Designing a minibinder against a Nocardia DUF6301 family protein

The target was a DUF6301 family protein from Nocardia, possibly a single domain of it.

Target sequence: MENQLRLSADYDGAVRIATLAAGFDWTWYIDKDLQRFCDAAGWTITGSTKRHDALRTDLRIQSRSAKVGFVKRMFDDIYLPVTDPGDESLPWEQRQTALINTFAAVGDRLIDALGPPTRHEPGEDKAEDEALLWDRHRVWIRLEFGWREICLRLASAQWQAIADAEEKYNAGHW

Starting minibinder: SRSNRWGSLKGLSREEQLKIRHEQYAELIEEIIEGKRRGDPEAQAISDAELAELIAIYLFIVRVLALPDN

Modelled complex:
């Protein structure tokens, strides 16, 4: 039996954080949420720049980091790799296959834990444009492709609405 | 106008992007409202619910830009 080519992933960690986020009481203000979420996740804030904070996570992967994007005192998302990056020594086709297979595998675990996604964004032009989205209390939980890894993105509903409206406008909708 | 599509703001900070979008949403909303008052068919095709959505986005951007720096 042939095993699928996959990236090394922390499936249990991804499920735990997604479940935590689904039940978290989000306000999306940095001073109210960020330390409180990190405390709940067992994470630490390791750096701060004008545009983002860096977090150290507990995920069992090589890169134990996450990134928080913000404007002023509000933040719009938390970006969390849940896999190791792809093996750059492999041909592109194999690297892409590993990403696709791993996205599906993490997705299956999240579906088992959270139920069916609220929205599925198909990868029409590129496989890497695919995303699974769960609409929860004041948060969208997104499973998506990063540059060389699979990631969770925890996004505020307000910022998701802005992204959706801009996509409609740029597609010529209004 | 409908012929103008918002270009990429890649490379700008999120705050710089919101400042630009603030003006762009304001212009779009004003254009729609004035078009509806004149009876323009393109403006009339935009539902009241769609206009309210754009206004809600605009007001959210205004609120964020009014917040103090982090």
């Amino acid at each position: 039996m042939e095993n699928q080519l996959r990236l090394s992933a922390d499936y249990d960690g991804a499920v735990r954080i997604a479940t935590l986020a689904a039940g978290f009481d989000w306000t999306w203000y940095i001073d109210k949420d960020l330390q409180r979420f990190c405390d709940a996740a067992g994470w630490t804030i390791t750096g701060s720049t004008k545009r983002h904070d860096a977090l150290r996570t507990d995920l069992r992967i090589q890169s134990r980091s996450a990134k928080v994007g913000f404007v002023k005192r509000m933040f719009d998302d938390i970006y969390l790799p849940v896999t190791d990056p792809g093996d750059e020594s492999l041909p592109w086709e194999q690297r892409q296959t590993a990403l696709i297979n791993t996205f599906a595998a993490v997705g299956d675990r999240l579906i088992d834990a959270l139920g069916p996604p609220t929205r599925h964004e198909p990868g029409e032009d590129k496989a890497e444009d695919e995303a699974l989205l769960w609409d929860r209390h004041r948060v969208w939980i997104r499973l998506e492709f990063g540059w060389r890894e699979i990631c969770l993105r925890l996004a505020s509903a307000q910022w998701q609405a802005i992204a959706d409206a801009e996509e409609k406008y740029n597609a010529g909708h209004w | 106008s409908r012929s103008n599509r918002w270009g990429s703001l890649k490379g700008l900070s999120r705050e710089e992007q919101l400042k630009i979008r603030h003006e762009q949403y304001a212009e779009l909303i004003e254009e729609i409202i004035e078009g509806k008052r004149r009876g323009d068919p393109e403006a009339q095709a935009i539902s009241d619910a769609e206009l309210a959505e754009l206004i809600a986005i605009y007001l959210f951007i205004v609120r964020v830009l009014a917040l103090p720096d982090n």

Every structure and binding outcome here is an in silico prediction, not a measurement.

The first candidate, I61W, was a poorer predicted binder than the starting design, which remained the template. Ile61, in the binder's third helix, had only grazed the target's Ile162. With tryptophan there, no reliable complex emerged, perhaps because the large ring lacked room.

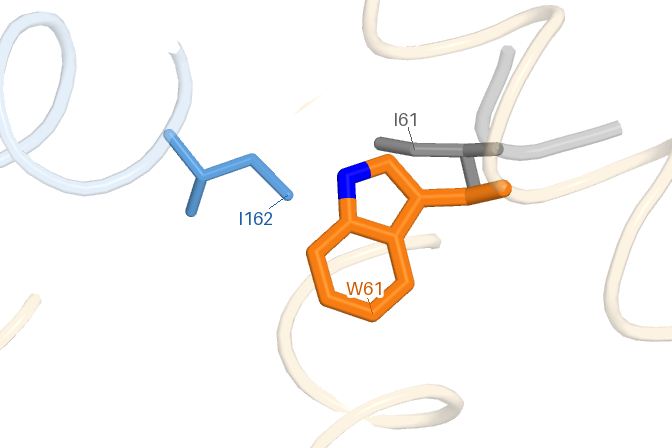
I61W near target Ile162, with the old side chain gray, the new one orange and target residues blue. Dashes in these pictures mark polar contacts in a single prediction; a bond that most other predictions lack is treated as absent in the text.

V64K, in the same helix, brought a large predicted gain and became the template. Valine had rested against the target's Val71. Lysine kept that contact and added a salt bridge to the target's Asp76. Its shape probably suited the spot, with a hydrocarbon stem for the valine and a positive tip for the acid. Elsewhere, binder Glu15 and Tyr25 gained hydrogen bonds to the target backbone, while Phe60 and Leu67 gave up some packing.

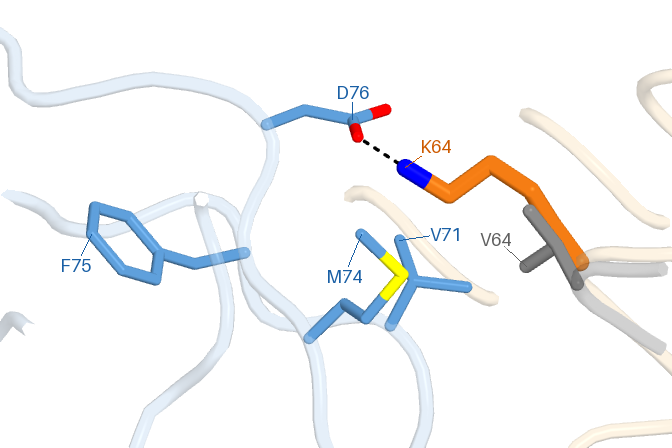
V64K with target Val71, Met74, Phe75 and Asp76.

E15G/Y25I/I57F/L65R was predicted to bind far worse than the template. In the binder's first helix, Glu15 had formed a salt bridge with target Lys72, and Tyr25 had lain against Ala165. In the third, Ile57 had met target Ala161, Ile162 and Ala165, while Leu65 was peripheral. The candidate could not be placed with confidence, and no single change could be blamed.

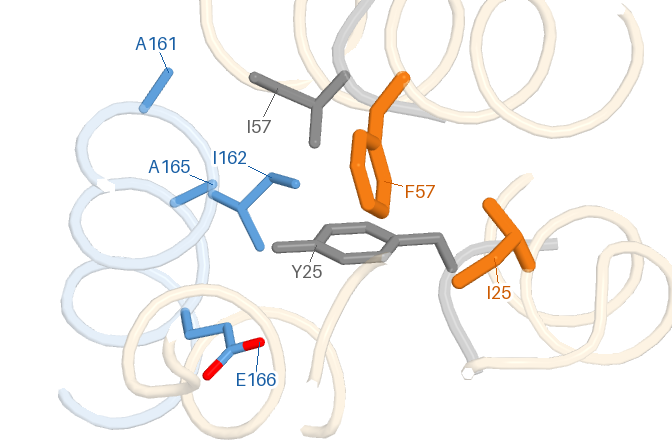
I57F and Y25I laid onto the template's pose, with target Ala161, Ile162, Ala165 and Glu166.

L67F also scored far below the template. Leu67, in the binder's tail, had nestled against the target's Lys72 and Met74. Phenylalanine is just as nonpolar, yet it left the binding mode uncertain, suggesting that size and shape mattered here.

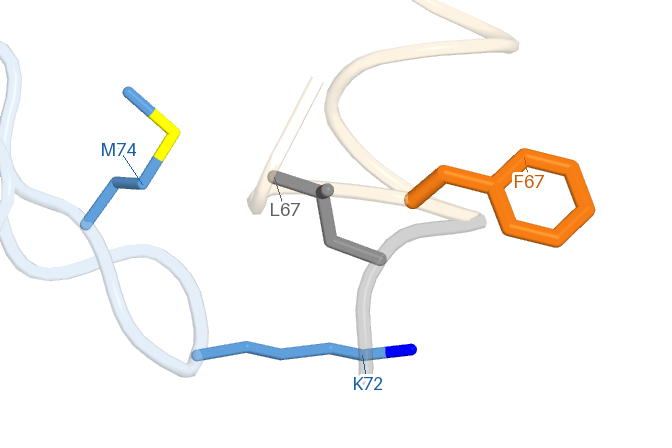
L67F with target Lys72 and Met74.

E50F was computed to be strongly unfavorable. Glu50, in the binder's third helix, had hydrogen-bonded to the target's His173. A phenyl ring cannot make that bond, but with no trustworthy model of the complex, the lost bond and the added bulk were both possible causes.

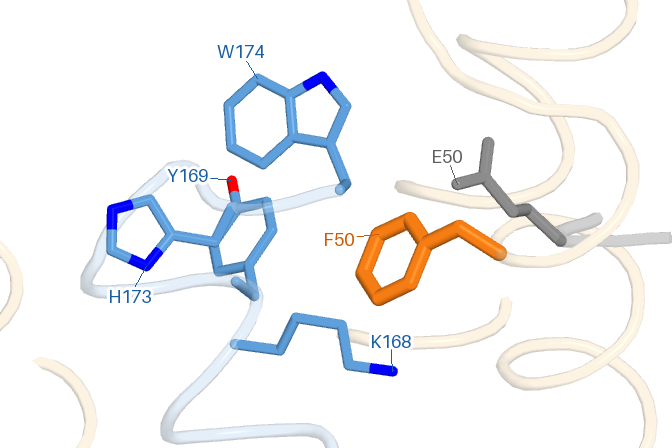
E50F with target Lys168, Tyr169, His173 and Trp174.

E23V left predicted binding about level and was not kept. Neither side chain at this first-helix position had a lasting contact with the target. Binder Arg2 picked up a contact with target Tyr169, to no evident benefit.

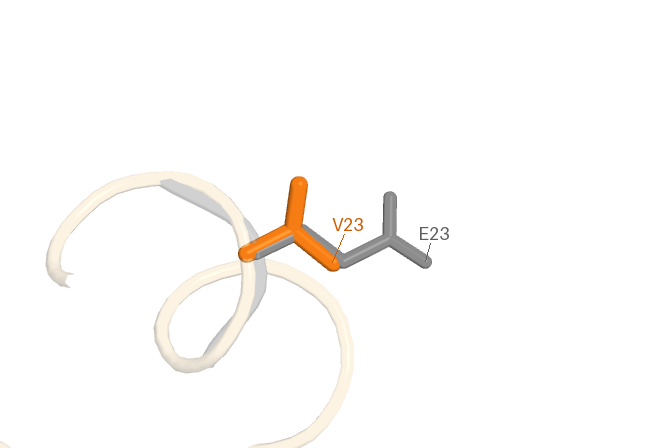
E23V, with no target residue close enough to be drawn.

R21P/Y25F/I32L/L67V produced a large predicted loss and no dependable structure of the complex. It removed binder Arg21's salt bridge to target Glu166 and the Tyr25 hydroxyl near it, shortened Leu67, and altered Ile32, which had only brushed target Trp174. A proline inside the first helix was a plausible culprit, since it lacks the backbone NH a helix needs, but it was not tested alone.

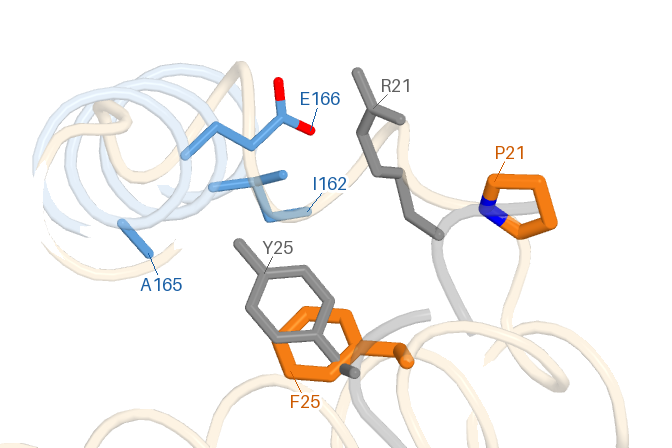
Y25F and R21P laid onto the template's pose, with target Ile162, Ala165 and Glu166.

R14H/E15A/R21M/K64L was a much poorer predicted binder. All the replaced residues had formed salt bridges: binder Arg14 and Lys64 with target Asp76, Glu15 with Lys72, and Arg21 with Glu166. The replacements were essentially uncharged, and the model found no convincing fit. Charge pairing probably mattered collectively, though the share of each pair was unresolved.

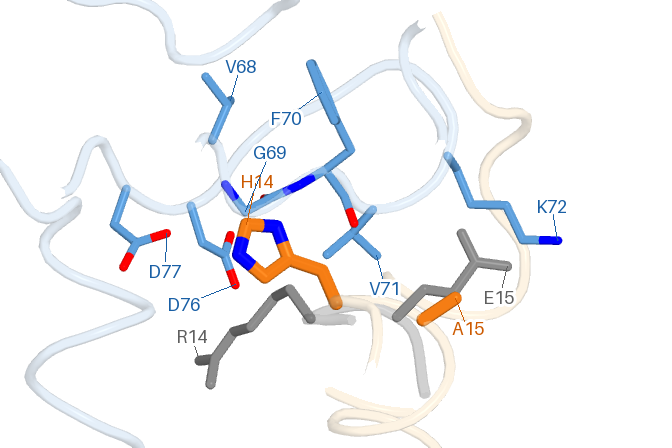
R14H and E15A laid onto the template's pose, with target Gly69, Val71, Lys72, Asp76 and their neighbors.

L67G was predicted to bind much worse. Glycine lost leucine's contact with target Met74 and hardly reached Lys72. The binder's first helix loosened too, as Arg14 left target Trp159 and Glu15 lost its packing and hydrogen bond with Lys72. Since both a larger and a smaller residue fared badly, position 67 seemed to need a side chain close to leucine in size.

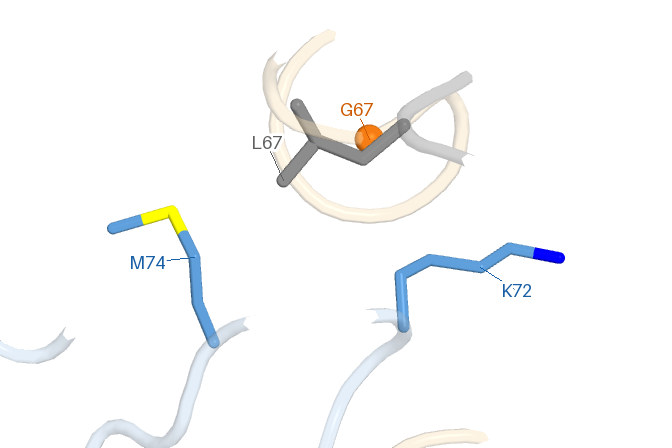
L67G with target Lys72 and Met74.

With L18P, the score fell far below the template's. Binder Leu18 had leaned on the target's Val71, and the proline version had no well-defined placement. Proline likely both shrank that nonpolar contact and disturbed the first helix, which carried several other interface residues.

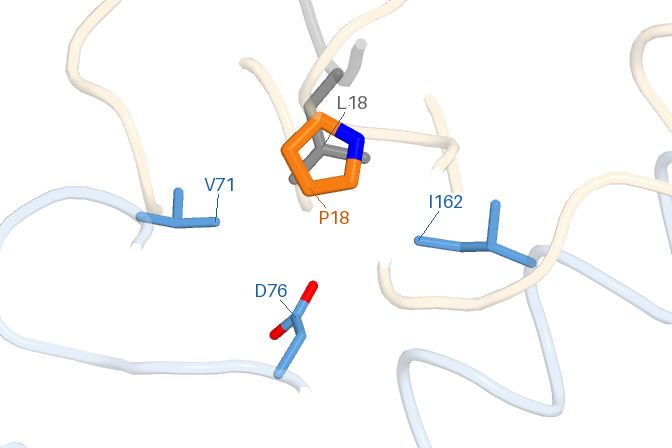
L18P laid onto the template's pose, with target Val71, Asp76 and Ile162.

I20V/H22K/Y25F/E30R was a better predicted binder and became the template. Of these first-helix positions, only 25 consistently touched the target. Phenylalanine kept tyrosine's contact with target Ala165 but lost the hydrogen bond to the Glu166 backbone, so that bond appeared dispensable. The contacts did not explain the gain, and no one change could be credited. Y25F had also been in an earlier set that scored poorly, which showed how little a combined result says about each member.

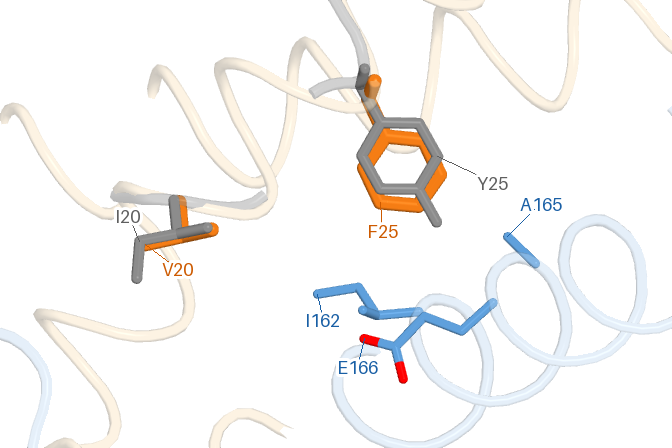
Y25F and I20V with target Ile162, Ala165 and Glu166.

R14L/E15V/L54I/N70D was computed to be highly unfavorable. Leucine at 14 kept a contact with target Gly69 but lost the salt bridge to Asp76, and valine at 15 lost the one to Lys72. In the binder's third helix, position 54 moved from target Trp174 to Tyr169, while the terminal residue 70 kept Arg73 but left Ile30. The whole binder shifted, and its Trp6 parted from target Tyr169 and Asn170. The lost charge pairs may have allowed the slip, though the changes could not be separated.

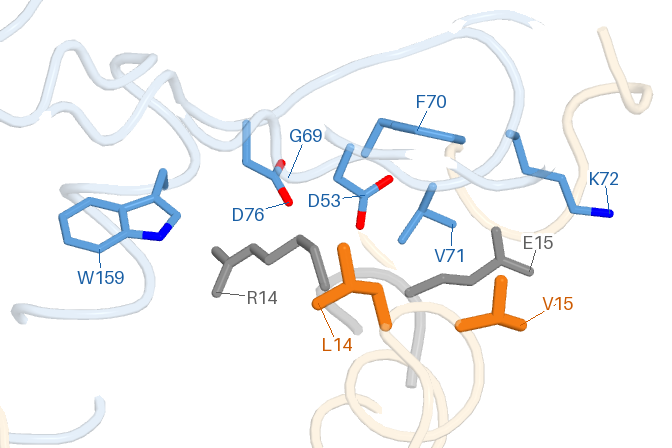
R14L and E15V with target Gly69, Phe70, Val71, Lys72, Asp76 and Trp159.

Q24R scored above the template and replaced it. Neither glutamine nor arginine at this first-helix position held a contact with the target, so any effect was probably indirect. Binder Arg14 gained a salt bridge to target Asp77 while giving up packing against Val71, Asp76 and Trp159. Binder Phe25 reached target Glu166, and Phe60 regained Met74.

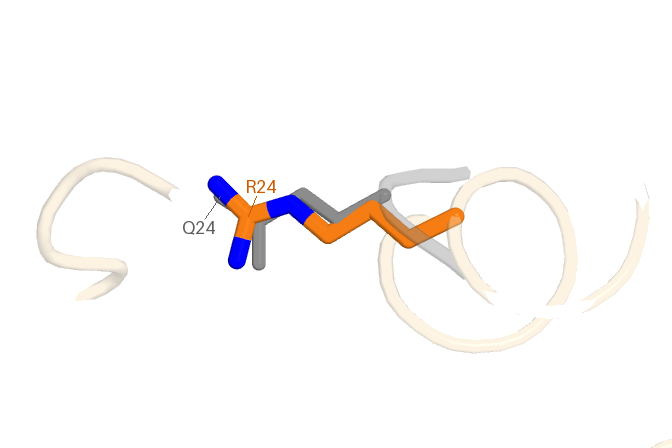
Q24R, with no target residue near enough to be drawn.

P68D made no real difference to predicted binding and was set aside. Proline in the binder's tail had sat against the target's Arg73. Aspartate made a backbone-to-backbone hydrogen bond with it instead, apparently an even trade. Despite the opposite charges, no salt bridge appeared.

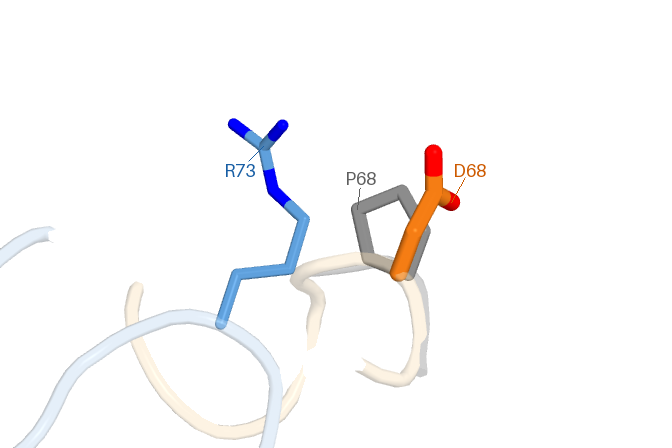
P68D with target Arg73.

R21K scored about the same as the template, which stayed in place. Lysine reproduced both arginine's packing and its salt bridge with the target's Glu166, suggesting that either long, positive side chain would serve.

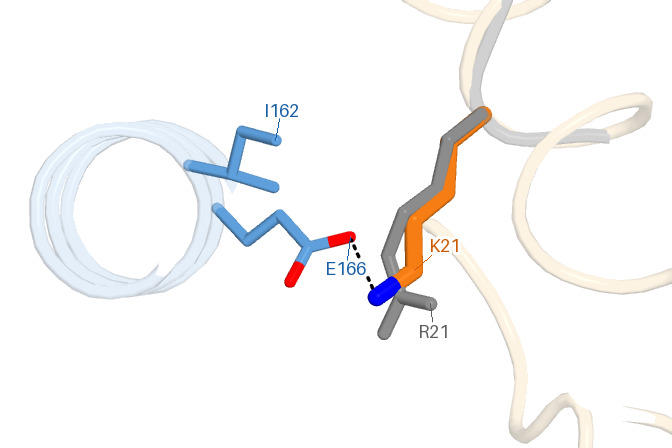
R21K with target Ile162 and Glu166.

E15F was computed to be roughly neutral and was not adopted. Glutamate had touched target Val71 and paired with Lys72. Phenylalanine lost the salt bridge but lay against both residues, and that nonpolar contact may have compensated. This charge pair, at least, seemed replaceable.

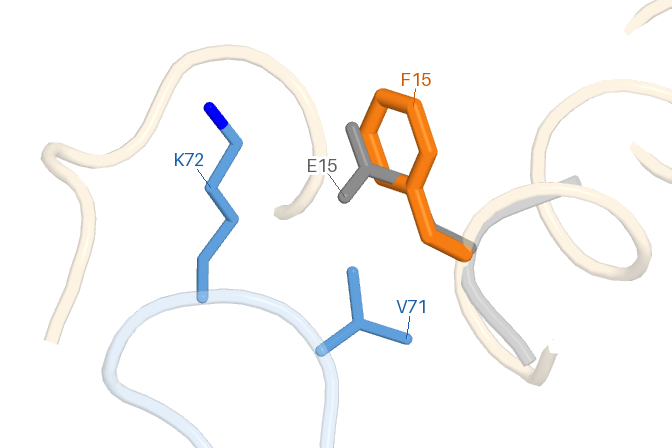
E15F with target Val71 and Lys72.

The best design overall carried I20V/H22K/Q24R/Y25F/E30R/V64K. It was predicted to bind far better than the start, with a confidently modelled interface.

Final minibinder: SRSNRWGSLKGLSREEQLKVRKERFAELIREIIEGKRRGDPEAQAISDAELAELIAIYLFIVRKLALPDN

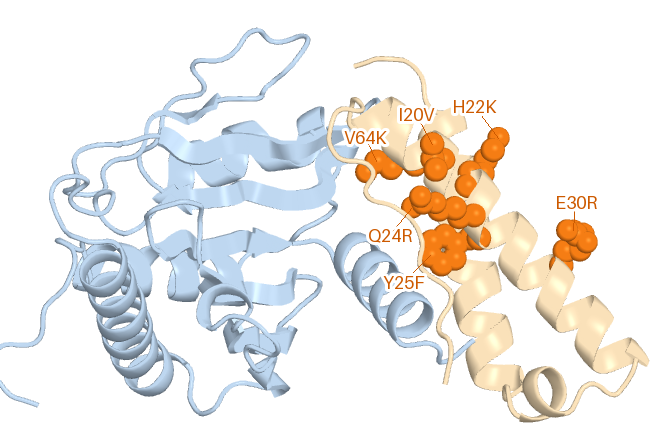
The final complex, with the target pale blue, the binder pale orange and side chains that differ from the start as orange spheres.

Along the target's strands and the loop between them, the predictions favored long, positive binder side chains facing Asp76 and Asp77: above all Lys64, together with Arg14. They also favored leucine at 18 against Val71 and at 67 against Lys72 and Met74. Position 15 accepted either glutamate or phenylalanine beside Lys72.

On the target's helix, they favored arginine or lysine at binder position 21 to pair with Glu166. Nonpolar binder residues Phe25, Ile57, Phe60 and Ile61 covered the stretch from Gln158 to Ala165. Binder Trp6, Leu28, Ile46 and Leu54 met the area around target Tyr169 and Trp174, alongside Glu50, although most of these were never varied alone.

The predictions argued against tryptophan at 61, phenylalanine at 50 or 67, glycine at 67, proline in the first helix, and removing several salt bridges at once. Positions away from the interface were still worth varying, as the predicted gain from Arg24 showed.